# Designing an antibody Fv against bacterial thioredoxin

A glutamate on one helix of bacterial thioredoxin, a small redox protein, was the landmark of the site studied here. It carried a negative charge, and histidine, arginine and leucine lay just before it in the sequence.

Target sequence: MHNVKNKAIILTNENFNHRVLENVLPVMVLFSASWSGSSDIMTPIIEQLALEFSSKLAFAKIDADKYGEISVKLGIDSVPTLLFFKNGRVVDRLTGVISKGKLGEKLKSLLEH

Starting Fv: VH: EVQLQQSGAELVRPGALVKLSCKASGFTFDLPQFHWVKQRPEQGLELIGWIHTDYGWTIYDPKFQDKASITADTSSNTAYLQLSSLTSEDTAVYYCARGGPGGMQYWGQGTTLTVSS VL: DIKMTQSPSSMSASLGESVTITCKASRDIDDGLSWYQQKPWKSPKTLIYYADNLADGVPSRFSGSGSGQDYSLTISSLESDDTATYYCLQRYLFLATFGSGTKLELK

Backbone model:
């Protein structure tokens, strides 16, 4: 058994399609920025949830300023923002900081079945 | 299952413009990416580009950037490939393909375009 | 951009044999590779996605392997119906790139 903590996949313009849009699993993507303390708070939360939901969800993060073209196309106007992808499309969106508990319940609901 | 039905064969003059269509049907998966692939006679497959129908963003291979225009009509679940300034080099079979987890999983039957000089 | 080097360009093999076709990417593509079969006068058919996942309805004698830059398609227990051209495709970038194809003929 591979005992690596499930760190979020680091997204770029190059791998976004492969790792998110074409992923066989649903993907939660954190849009963050280096200047945002509130988006920094979300990283350990999504990593903790990655352990709980391993094999059911993929977890990823992207710098919204560095990859602004993707951010604009997806309607990202603030950070942190979480987008949930299933079958290559956004199925939910959350802006701002959210607690681990509330996010966990949201993920259970989205993964129904 | 998803089915991709492409428009019929086209015979056109050099310099003309043509618009090919690819209609998706089926309700097992609703897959937003439509790809267009070119195959010249006895040649390999070339990606022209693709469109994400929910967001309207398009990606083109640079060699087709000034040749091709990909659009979609989400209400009819149809993608289009418009080719302009046609030459004999555009004579080919054109396939649409729709993605799923892991890539282009569903393919249309192909549309033959003949540019007669 | 990513260059895909597919080899061999053509091959002949006998019924019941096993063959391997390879694709090498110019850089790491993180298992973003698919394999397609195209029979004469037909549209392509998906065989393998994400390097080693068998597409629905594809016989298990088709298998994919590899990682990083180096990927292979193996066809075991060849049947006459396997006469086709095989293509790899990288899907790591938004702009996918096909390999040049491998024509397989059964003796």
């Amino acid at each position: 058994m591979h005992n690596v903590k499930n760190k979020a996949i680091i997204l770029t313009n190059e791998n976004f399609n492969h790792r998110v849009l074409e992923n066989v699993l649903p993907v939660m993507v954190l849009f963050s920025a280096s200047w945002s303390g509130s988006s920094d708070i979300m990283t350990p939360i999504i990593e903790q949830l990655a352990l709980e939901f391993s094999s059911k969800l993929a977890f990823a993060k992207i710098d919204a300023d560095k990859y602004g073209e993707i951010s604009v196309k997806l309607g990202i106007d603030s950070v942190p923002t979480l987008l949930f992808f299933k079958n290559g499309r956004v199925v939910d969106r959350l802006t701002g900081v959210i607690s681990k508990g509330k996010l966990g319940e949201k993920l259970k609901s989205l993964l129904e079945h | 299952e998803v089915q991709l039905q492409q428009s019929g064969a086209e015979l056109v003059r050099p310099g003309a413009l043509v618009k090919l269509s690819c209609k998706a049907s089926g309700f097992t998966f609703d897959l937003p990416q439509f790809h267009w692939v070119k195959q010249r006679p006895e040649q390999g497959l070339e990606l022209i580009g693709w469109i994400h129908t929910d967001y309207g963003w398009t990606i083109y291979d640079p060699k087709f950037q000034d040749k091709a225009s990909i659009t979609a009509d989400t209400s009819s679940n149809t993608a289009y490939l418009q080719l302009s300034s046609l030459t004999s080099e555009d004579t080919a079979v054109y396939y649409c393909a729709r993605g799923g987890p892991g890539g282009m999983q569903y393919w249309g039957q192909g549309t033959t375009l003949t540019v007669s000089s | 951009d990513i260059k895909m080097t597919q080899s061999p360009s053509s091959m002949s093999a006998s019924l019941g044999e096993s063959v391997t076709i390879t694709c090498k990417a110019s850089r790491d593509i993180d298992d973003g590779l698919s394999w397609y079969q195209q029979k004469p006068w037909k549209s392509p058919k998906t065989l393998i996605y994400y390097a080693d996942n068998l597409a629905d309805g594809v016989p298990s004698r088709f298998s994919g392997s590899g990682s990083g830059q180096d990927y292979s398609l193996t066809i075991s227990s060849l049947e006459s119906d396997d006469t086709a051209t095989y293509y790899c495709l990288q899907r790591y970038l938004f702009l996918a790139t096909f390999g040049s194809g491998t024509k397989l003929e059964l003796k």

Every structure and effect on binding below was a model's prediction, presumably a reasonable guess, and none was measured. Numbering runs sequentially along each chain. Binder residues are marked heavy-chain or light-chain, and unmarked residues belong to the target. Each step was compared with the parent sequence, the best design up to that point.

## 1. Heavy-chain D54E and light-chain R27S

The starting Fv had no reliable placement on the target, so heavy-chain Asp54 and light-chain Arg27 had no assignable partners. Once D54E/R27S was made, the predicted interaction was undermined. The pose stayed uncertain, leaving no contacts to explain why.

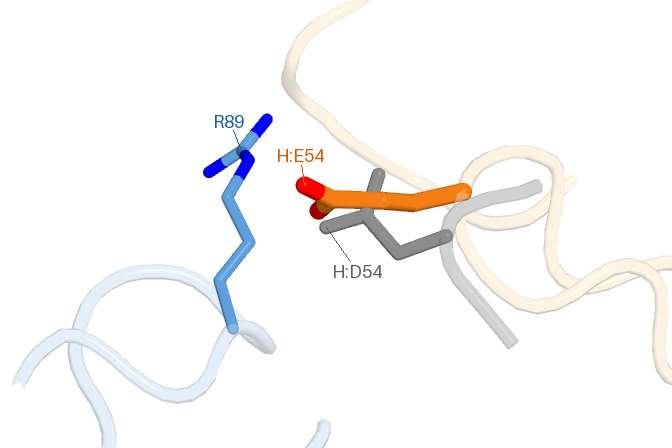
Heavy-chain D54E is shown with target Arg89, with the old side chain gray, the new one orange and the target blue. Dashes in these pictures mark polar contacts in a single prediction; the text counts only contacts that most of the models share.

## 2. Heavy-chain P101Y/G102E

Larger side chains replaced heavy-chain Pro101 and Gly102 in CDR-H3, where contacts were likewise undefined. Computationally, this binder bound unfavorably compared with the parent sequence. No dependable pose emerged, although replacing proline and glycine may have altered the loop's shape.

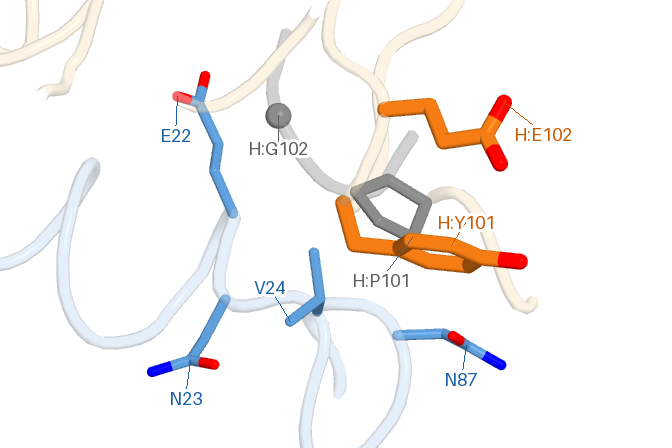
Heavy-chain P101Y/G102E is shown with target Glu22, Asn23, Val24 and Asn87.

## 3. Heavy-chain D30S and light-chain R91K

These substitutions removed an acid from CDR-H1 and shortened a base in CDR-L3, neither with known partners. In simulations, the variant was predicted to bind less favorably than the parent sequence. Its placement was too uncertain to suggest a cause.

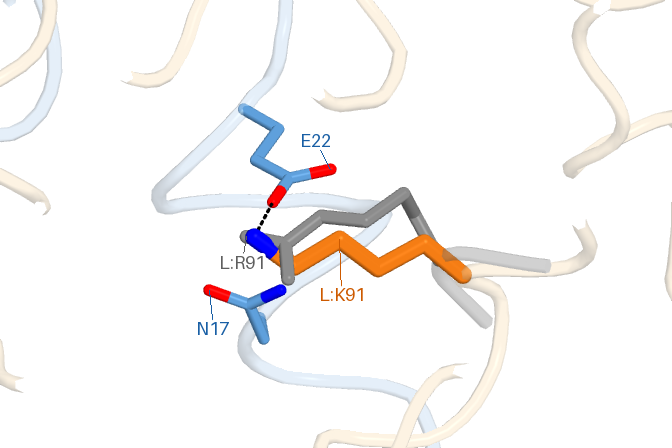
Light-chain R91K is shown with target Asn17 and Glu22.

## 4. Heavy-chain Y55K

Heavy-chain Tyr55 in CDR-H2, also without assignable contacts, became a flexible, charged lysine. In this model, Y55K appeared to leave the binder better at binding the target, and it was carried forward. A defined pose emerged, but the lysine only grazed Lys73, which hardly explained the gain.

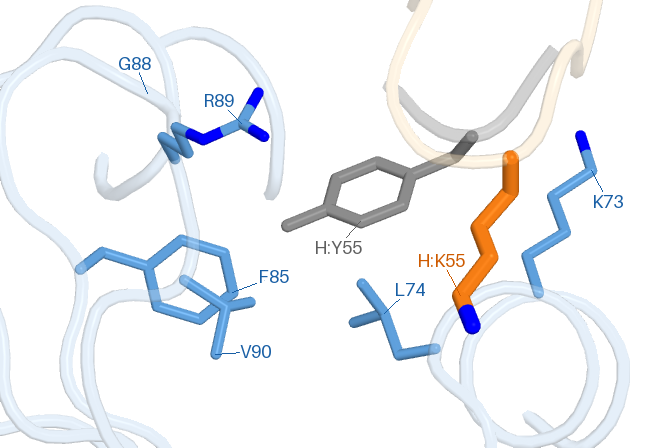
Heavy-chain Y55K is shown with target Lys73, Leu74, Phe85, Gly88, Arg89 and Val90.

## 5. Heavy-chain P32S and light-chain F94T

Heavy-chain Pro32 had rested on Gly88, and light-chain Phe94 on Asn13, Phe16, Asn17 and Ile70. With P32S/F94T, the predicted interaction was severely undermined, and the pose became unreliable. Small polar side chains probably could not replace the packing of these rings.

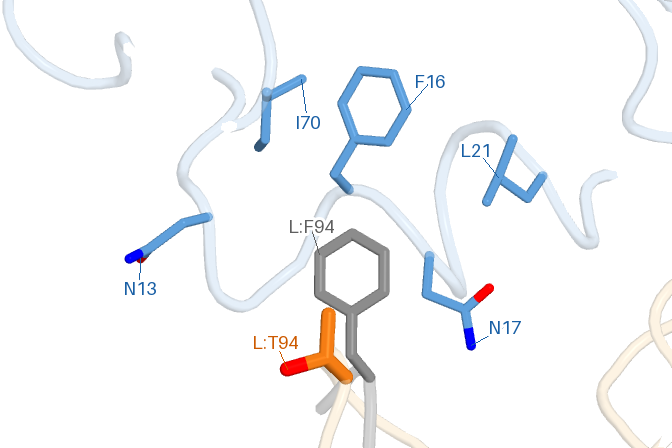
Light-chain F94T, laid onto the earlier design's pose, is shown with target Asn13, Phe16, Asn17, Leu21 and Ile70.

## 6. Heavy-chain Q33L and light-chain Y50R

Heavy-chain Gln33 had brushed Asn17, Leu21 and Glu22. Light-chain Tyr50 in CDR-L2 had packed against Val24 and hydrogen-bonded to the backbone of His18, Glu22 and Asn23. Computationally, Q33L/Y50R bound very unfavorably compared with the parent sequence. No clear pose survived, perhaps because arginine could not reproduce the tyrosine's fit, though leucine may also have contributed.

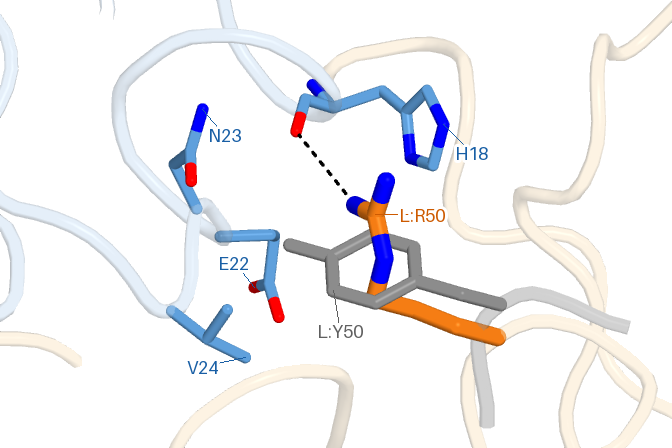
Light-chain Y50R is shown with target His18, Glu22, Asn23 and Val24.

## 7. Heavy-chain G100S and light-chain R91K

Heavy-chain Gly100 had lightly touched Glu22, while light-chain Arg91 had packed against it in a salt bridge. In simulations, G100S/R91K was predicted to bind far less favorably than the parent sequence and lost its defined placement. Keeping the positive charge was not enough, but either substitution could have been responsible.

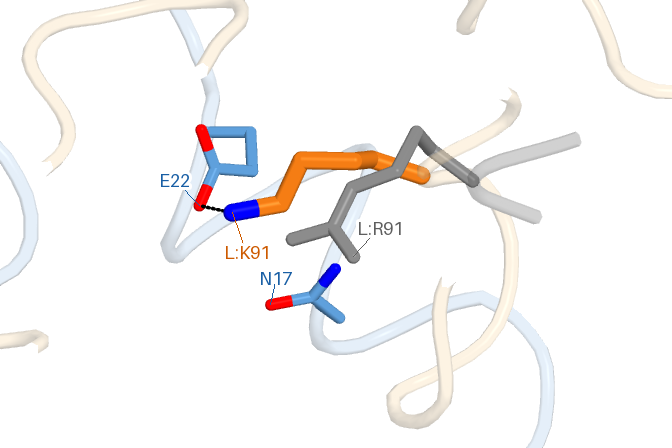
Light-chain R91K is shown beside target Asn17 and Glu22.

## 8. Heavy-chain D30E/D54G

Heavy-chain Asp30 and Asp54 had both packed against Arg89, on a target strand, and formed salt bridges with it. In this model, D30E/D54G appeared to leave the binder much worse at binding, with no trustworthy pose. Lengthening one acid and removing the other plausibly disrupted their hold on the arginine.

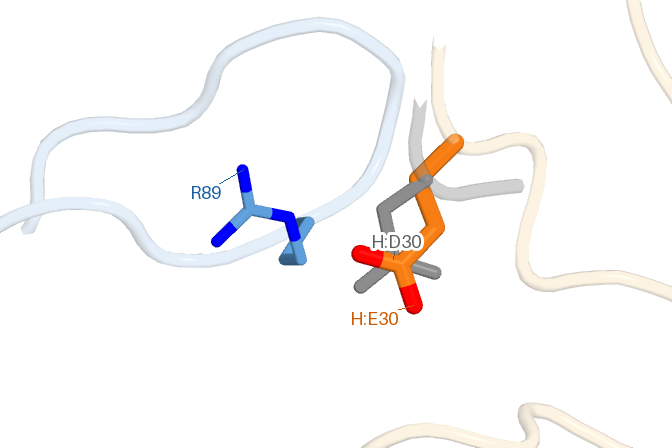
Heavy-chain D30E is shown with target Arg89.

## 9. Heavy-chain F29V/Q33K

In CDR-H1, heavy-chain Phe29 had lain against Asn87, and heavy-chain Gln33 had only skimmed Asn17, Leu21 and Glu22. Once F29V/Q33K was made, the predicted interaction was strengthened, and both substitutions were kept.

Valine preserved the Asn87 contact, while lysine hydrogen-bonded to Asn17 and formed a salt bridge with Glu22. The backbones of light-chain Arg91 and Leu93 also bonded to Asn17, and light-chain Phe94 reached Leu21. A long, positive side chain seemed to suit this amide and acid, although its effect was not isolated.

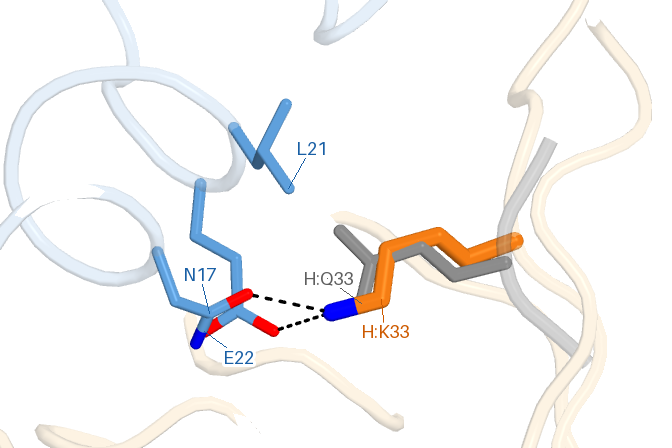
Heavy-chain Q33K is shown with target Asn17, Leu21 and Glu22.

## 10. Heavy-chain K55F/G56D

Heavy-chain Lys55 had grazed Lys73, and heavy-chain Gly56 had made no lasting contact. Computationally, K55F/G56D bound favorably compared with the parent sequence and replaced it.

Phenylalanine packed against Leu74 and Val90, and the aspartate's backbone hydrogen-bonded to Lys73. Light-chain Tyr49 gained contact with Val24, while heavy-chain Thr53 lost its bond to Arg89. Covering nonpolar surface and removing a positive charge near Lys73 may both have helped. Tyrosine had done worse than lysine here in another background, so a ring alone was evidently insufficient.

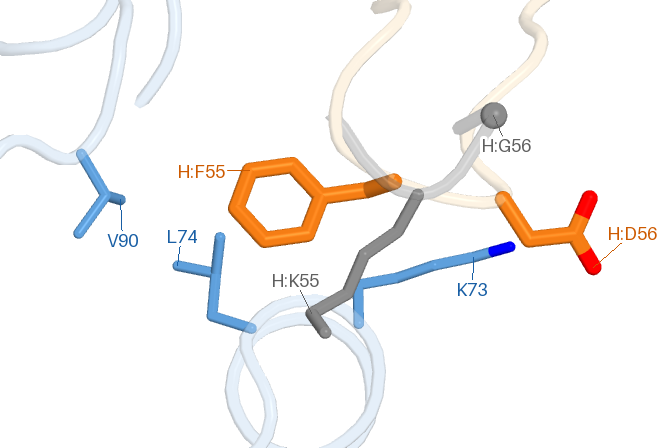
Heavy-chain K55F/G56D is shown with target Lys73, Leu74 and Val90.

## 11. Heavy-chain T28S and light-chain R91S

Heavy-chain Thr28 had no steady partner. Light-chain Arg91 had packed and formed a salt bridge with Glu22, its backbone bonding to Asn17. In simulations, T28S/R91S was predicted to bind more favorably than the parent sequence and was carried forward.

Heavy-chain Ser28 stayed clear of the target. Light-chain Ser91 kept the backbone bond and hydrogen-bonded to Glu22, and light-chain Phe94 picked up Asn13. With heavy-chain Lys33 already pairing with Glu22, a small hydroxyl may have sufficed, though neither substitution was tested alone.

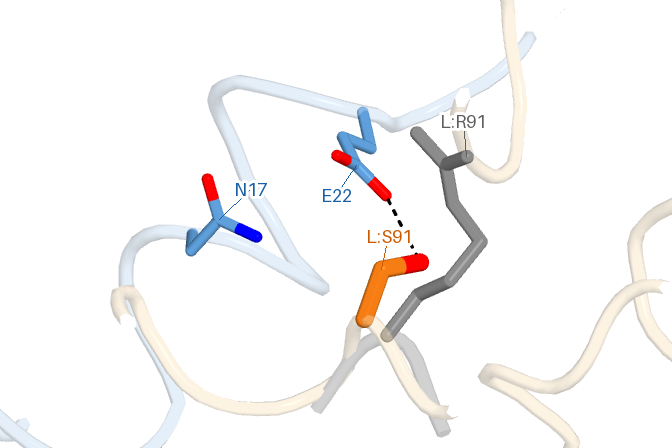
Light-chain R91S is shown with target Asn17 and Glu22.

## 12. Heavy-chain D30Q/G103R

Heavy-chain Asp30 had packed and formed a salt bridge with Arg89, and the backbone of heavy-chain Gly103 had bonded to Glu22. In this model, D30Q/G103R appeared to leave the binder no better or worse, so the parent sequence stayed.

Glutamine kept only the packing, the new arginine scarcely reached Glu22, and heavy-chain Gly102 lost its backbone bond there. Fresh packing of heavy-chain Lys33 on Leu21 and heavy-chain Pro101 on Glu22 and Asn23 may have compensated.

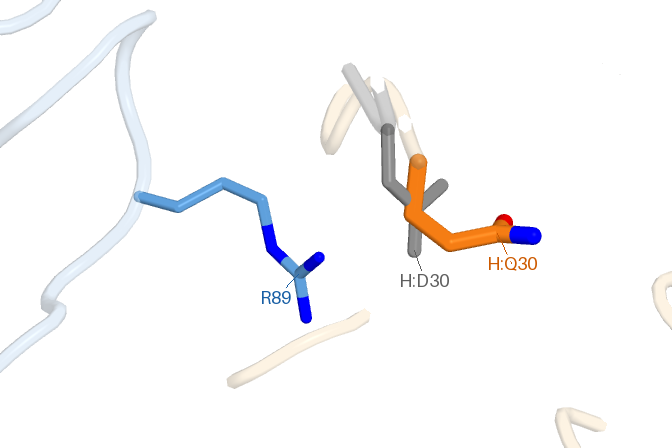
Heavy-chain D30Q is shown with target Arg89.

## 13. Light-chain S91R/F94T

Light-chain Ser91 had bonded to Asn17 and Glu22, and light-chain Phe94 had covered Asn13, Phe16, Asn17 and Ile70. With S91R/F94T, the predicted interaction was undermined, and the pair was dropped.

Arginine restored its Glu22 salt bridge but lost the Asn17 bond. Threonine bonded to the backbone of Asn13 and Glu14, and heavy-chain Trp57 left Leu74. The new polar contacts apparently did not repay the lost packing.

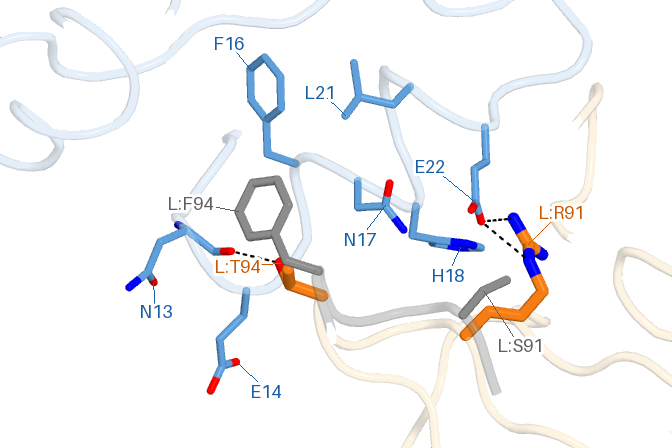
Light-chain S91R/F94T is shown with target Asn13, Glu14, Phe16, Asn17 and Glu22.

## 14. Heavy-chain L31K/P32L

Heavy-chain Leu31 had brushed Asn87 and Arg89, and heavy-chain Pro32 had packed against Gly88 and Arg89. Computationally, L31K/P32L bound unfavorably compared with the parent sequence.

Lysine only grazed Gly88, and leucine kept just Arg89. Heavy-chain Val29 lost Asn87 and heavy-chain Asp30 lost Arg89, suggesting that CDR-H1 had shifted without its proline or with the added charge.

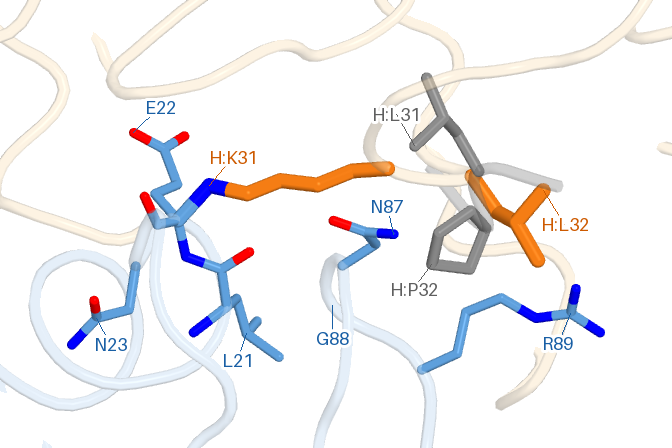
Heavy-chain L31K/P32L is shown with target Asn87, Gly88 and Arg89.

## 15. Light-chain S91F/F94H

Light-chain Ser91 had offered Glu22 a hydroxyl, while light-chain Phe94 had spanned the patch around Phe16 and Ile70. In simulations, S91F/F94H was predicted to bind far less favorably than the parent sequence.

The new phenylalanine packed against Glu22 without bonding to it. Histidine engaged only Asn17, and heavy-chain Trp57 again left Leu74. The pair seemed to put a nonpolar ring against a charge while withdrawing one from nonpolar surface.

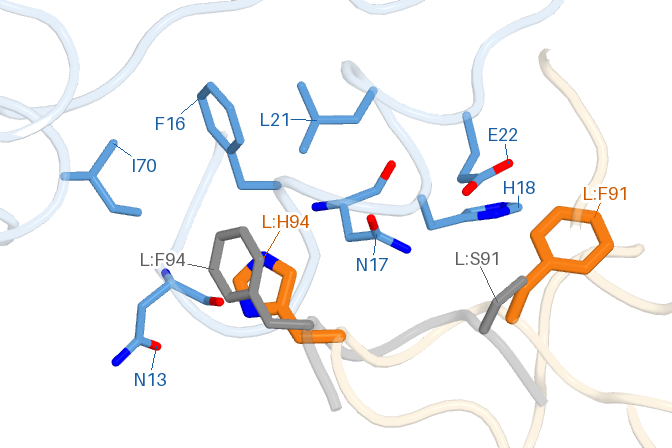
Light-chain S91F/F94H is shown with target Phe16, Asn17, Glu22 and Ile70.

## 16. Light-chain D30N/Y92I

Light-chain Asp30 had packed against and bonded to His18 and formed a salt bridge with Arg19. Light-chain Tyr92 had covered Glu14, Asn15 and His18, sharing a backbone bond with the last. In this model, D30N/Y92I appeared to leave the binder much worse at binding.

Asparagine retained only its backbone bond to His18, and isoleucine only packing there. Losing the charge, the broad ring or both probably loosened the grip on this helix.

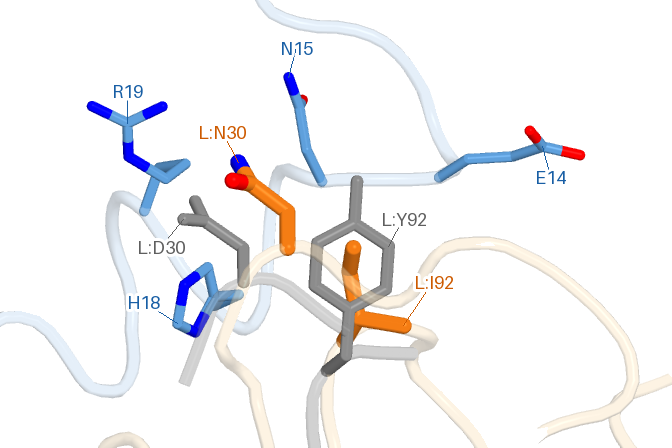
Light-chain D30N/Y92I is shown with target Glu14, Asn15, His18 and Arg19.

## 17. Heavy-chain P32Q and light-chain S91H

Heavy-chain Pro32 had sat against Gly88 and Arg89, and light-chain Ser91 had bonded to Asn17 and Glu22. Once P32Q/S91H was made, the predicted interaction was weakened.

Histidine preserved serine's bonds, and glutamine bonded to the Asn87 backbone while packing on Arg89. However, heavy-chain Val29 lost Asn87, and heavy-chain Trp57 lost Phe16 and Leu74. Either larger side chain might have displaced the heavy-chain loops.

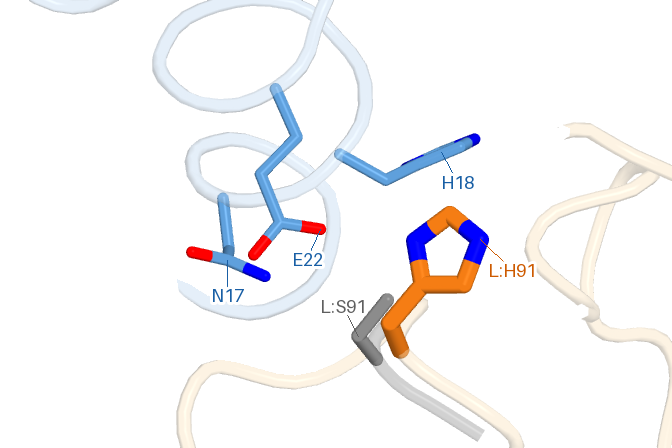
Light-chain S91H is shown with target Asn17, His18 and Glu22.

## 18. Light-chain F94T

Light-chain Phe94, which had packed against Asn13, Phe16, Asn17 and Ile70, was changed alone. Computationally, F94T bound unfavorably compared with the parent sequence.

Threonine merely bonded to the Asn13 backbone. Heavy-chain Trp57 lost Leu74, light-chain Asp30 stopped packing on His18, and light-chain Ser91 lost Asn17. The ring therefore seemed to support neighboring contacts too, and its loss could account for the decline in step 13.

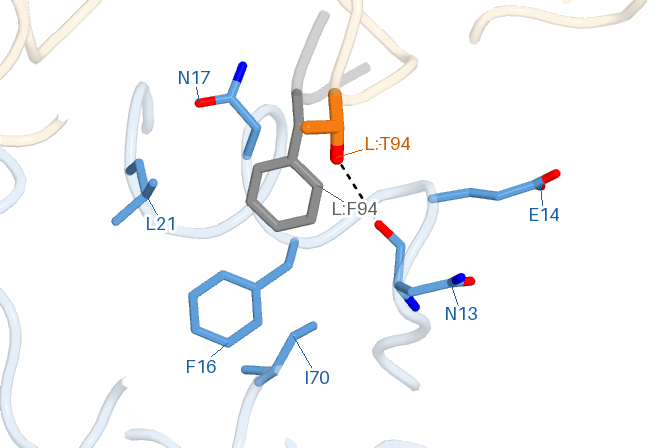
Light-chain F94T is shown with target Asn13, Glu14, Phe16, Asn17, Leu21 and Ile70.

## What the predictions favored

The best design came from step 11 and carried heavy-chain T28S/F29V/Q33K/Y55F/G56D and light-chain R91S. It was predicted to bind far better than the start, with a confidently modelled interface.

Final Fv: VH: EVQLQQSGAELVRPGALVKLSCKASGFSVDLPKFHWVKQRPEQGLELIGWIHTDFDWTIYDPKFQDKASITADTSSNTAYLQLSSLTSEDTAVYYCARGGPGGMQYWGQGTTLTVSS VL: DIKMTQSPSSMSASLGESVTITCKASRDIDDGLSWYQQKPWKSPKTLIYYADNLADGVPSRFSGSGSGQDYSLTISSLESDDTATYYCLQSYLFLATFGSGTKLELK

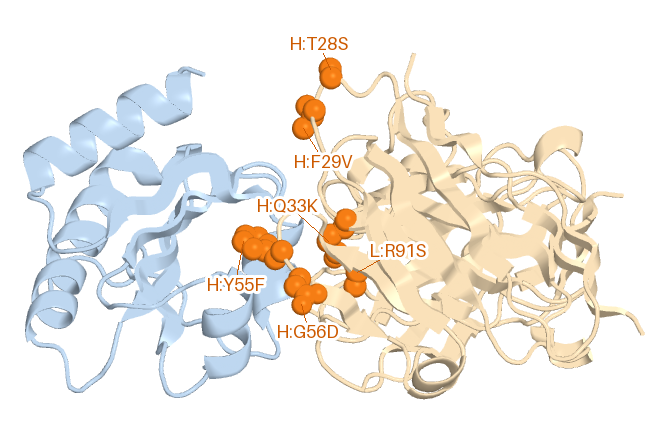
The final complex is shown with the target pale blue, the binder pale orange and side chains differing from the start as orange spheres.

The predictions favored large hydrophobic rings over the target's nonpolar surface. Light-chain Phe94 on Phe16 and Ile70 had the most direct support, joined by heavy-chain Phe55 on Leu74 and Val90 and heavy-chain Trp57 on Phe16, Lys73 and Leu74. Light-chain Tyr50 and Tyr92 packed around His18.

At Asn17 and Glu22, the models favored a positive heavy-chain Lys33 and a small, polar light-chain Ser91, with backbone bonds to Glu22 from heavy-chain Gly102 and Gly103. Acids met the target's arginines: light-chain Asp30 at Arg19, and heavy-chain Asp54 and Asp30 at Arg89, although the latter's charge seemed dispensable in one variant.

The predictions argued against polar replacements for light-chain Phe94. More tentatively, since these substitutions came in pairs, they also disfavored replacing heavy-chain Pro32 or Asp54, removing either light-chain tyrosine or the light-chain Asp30 charge, and putting bulk at light-chain position 91.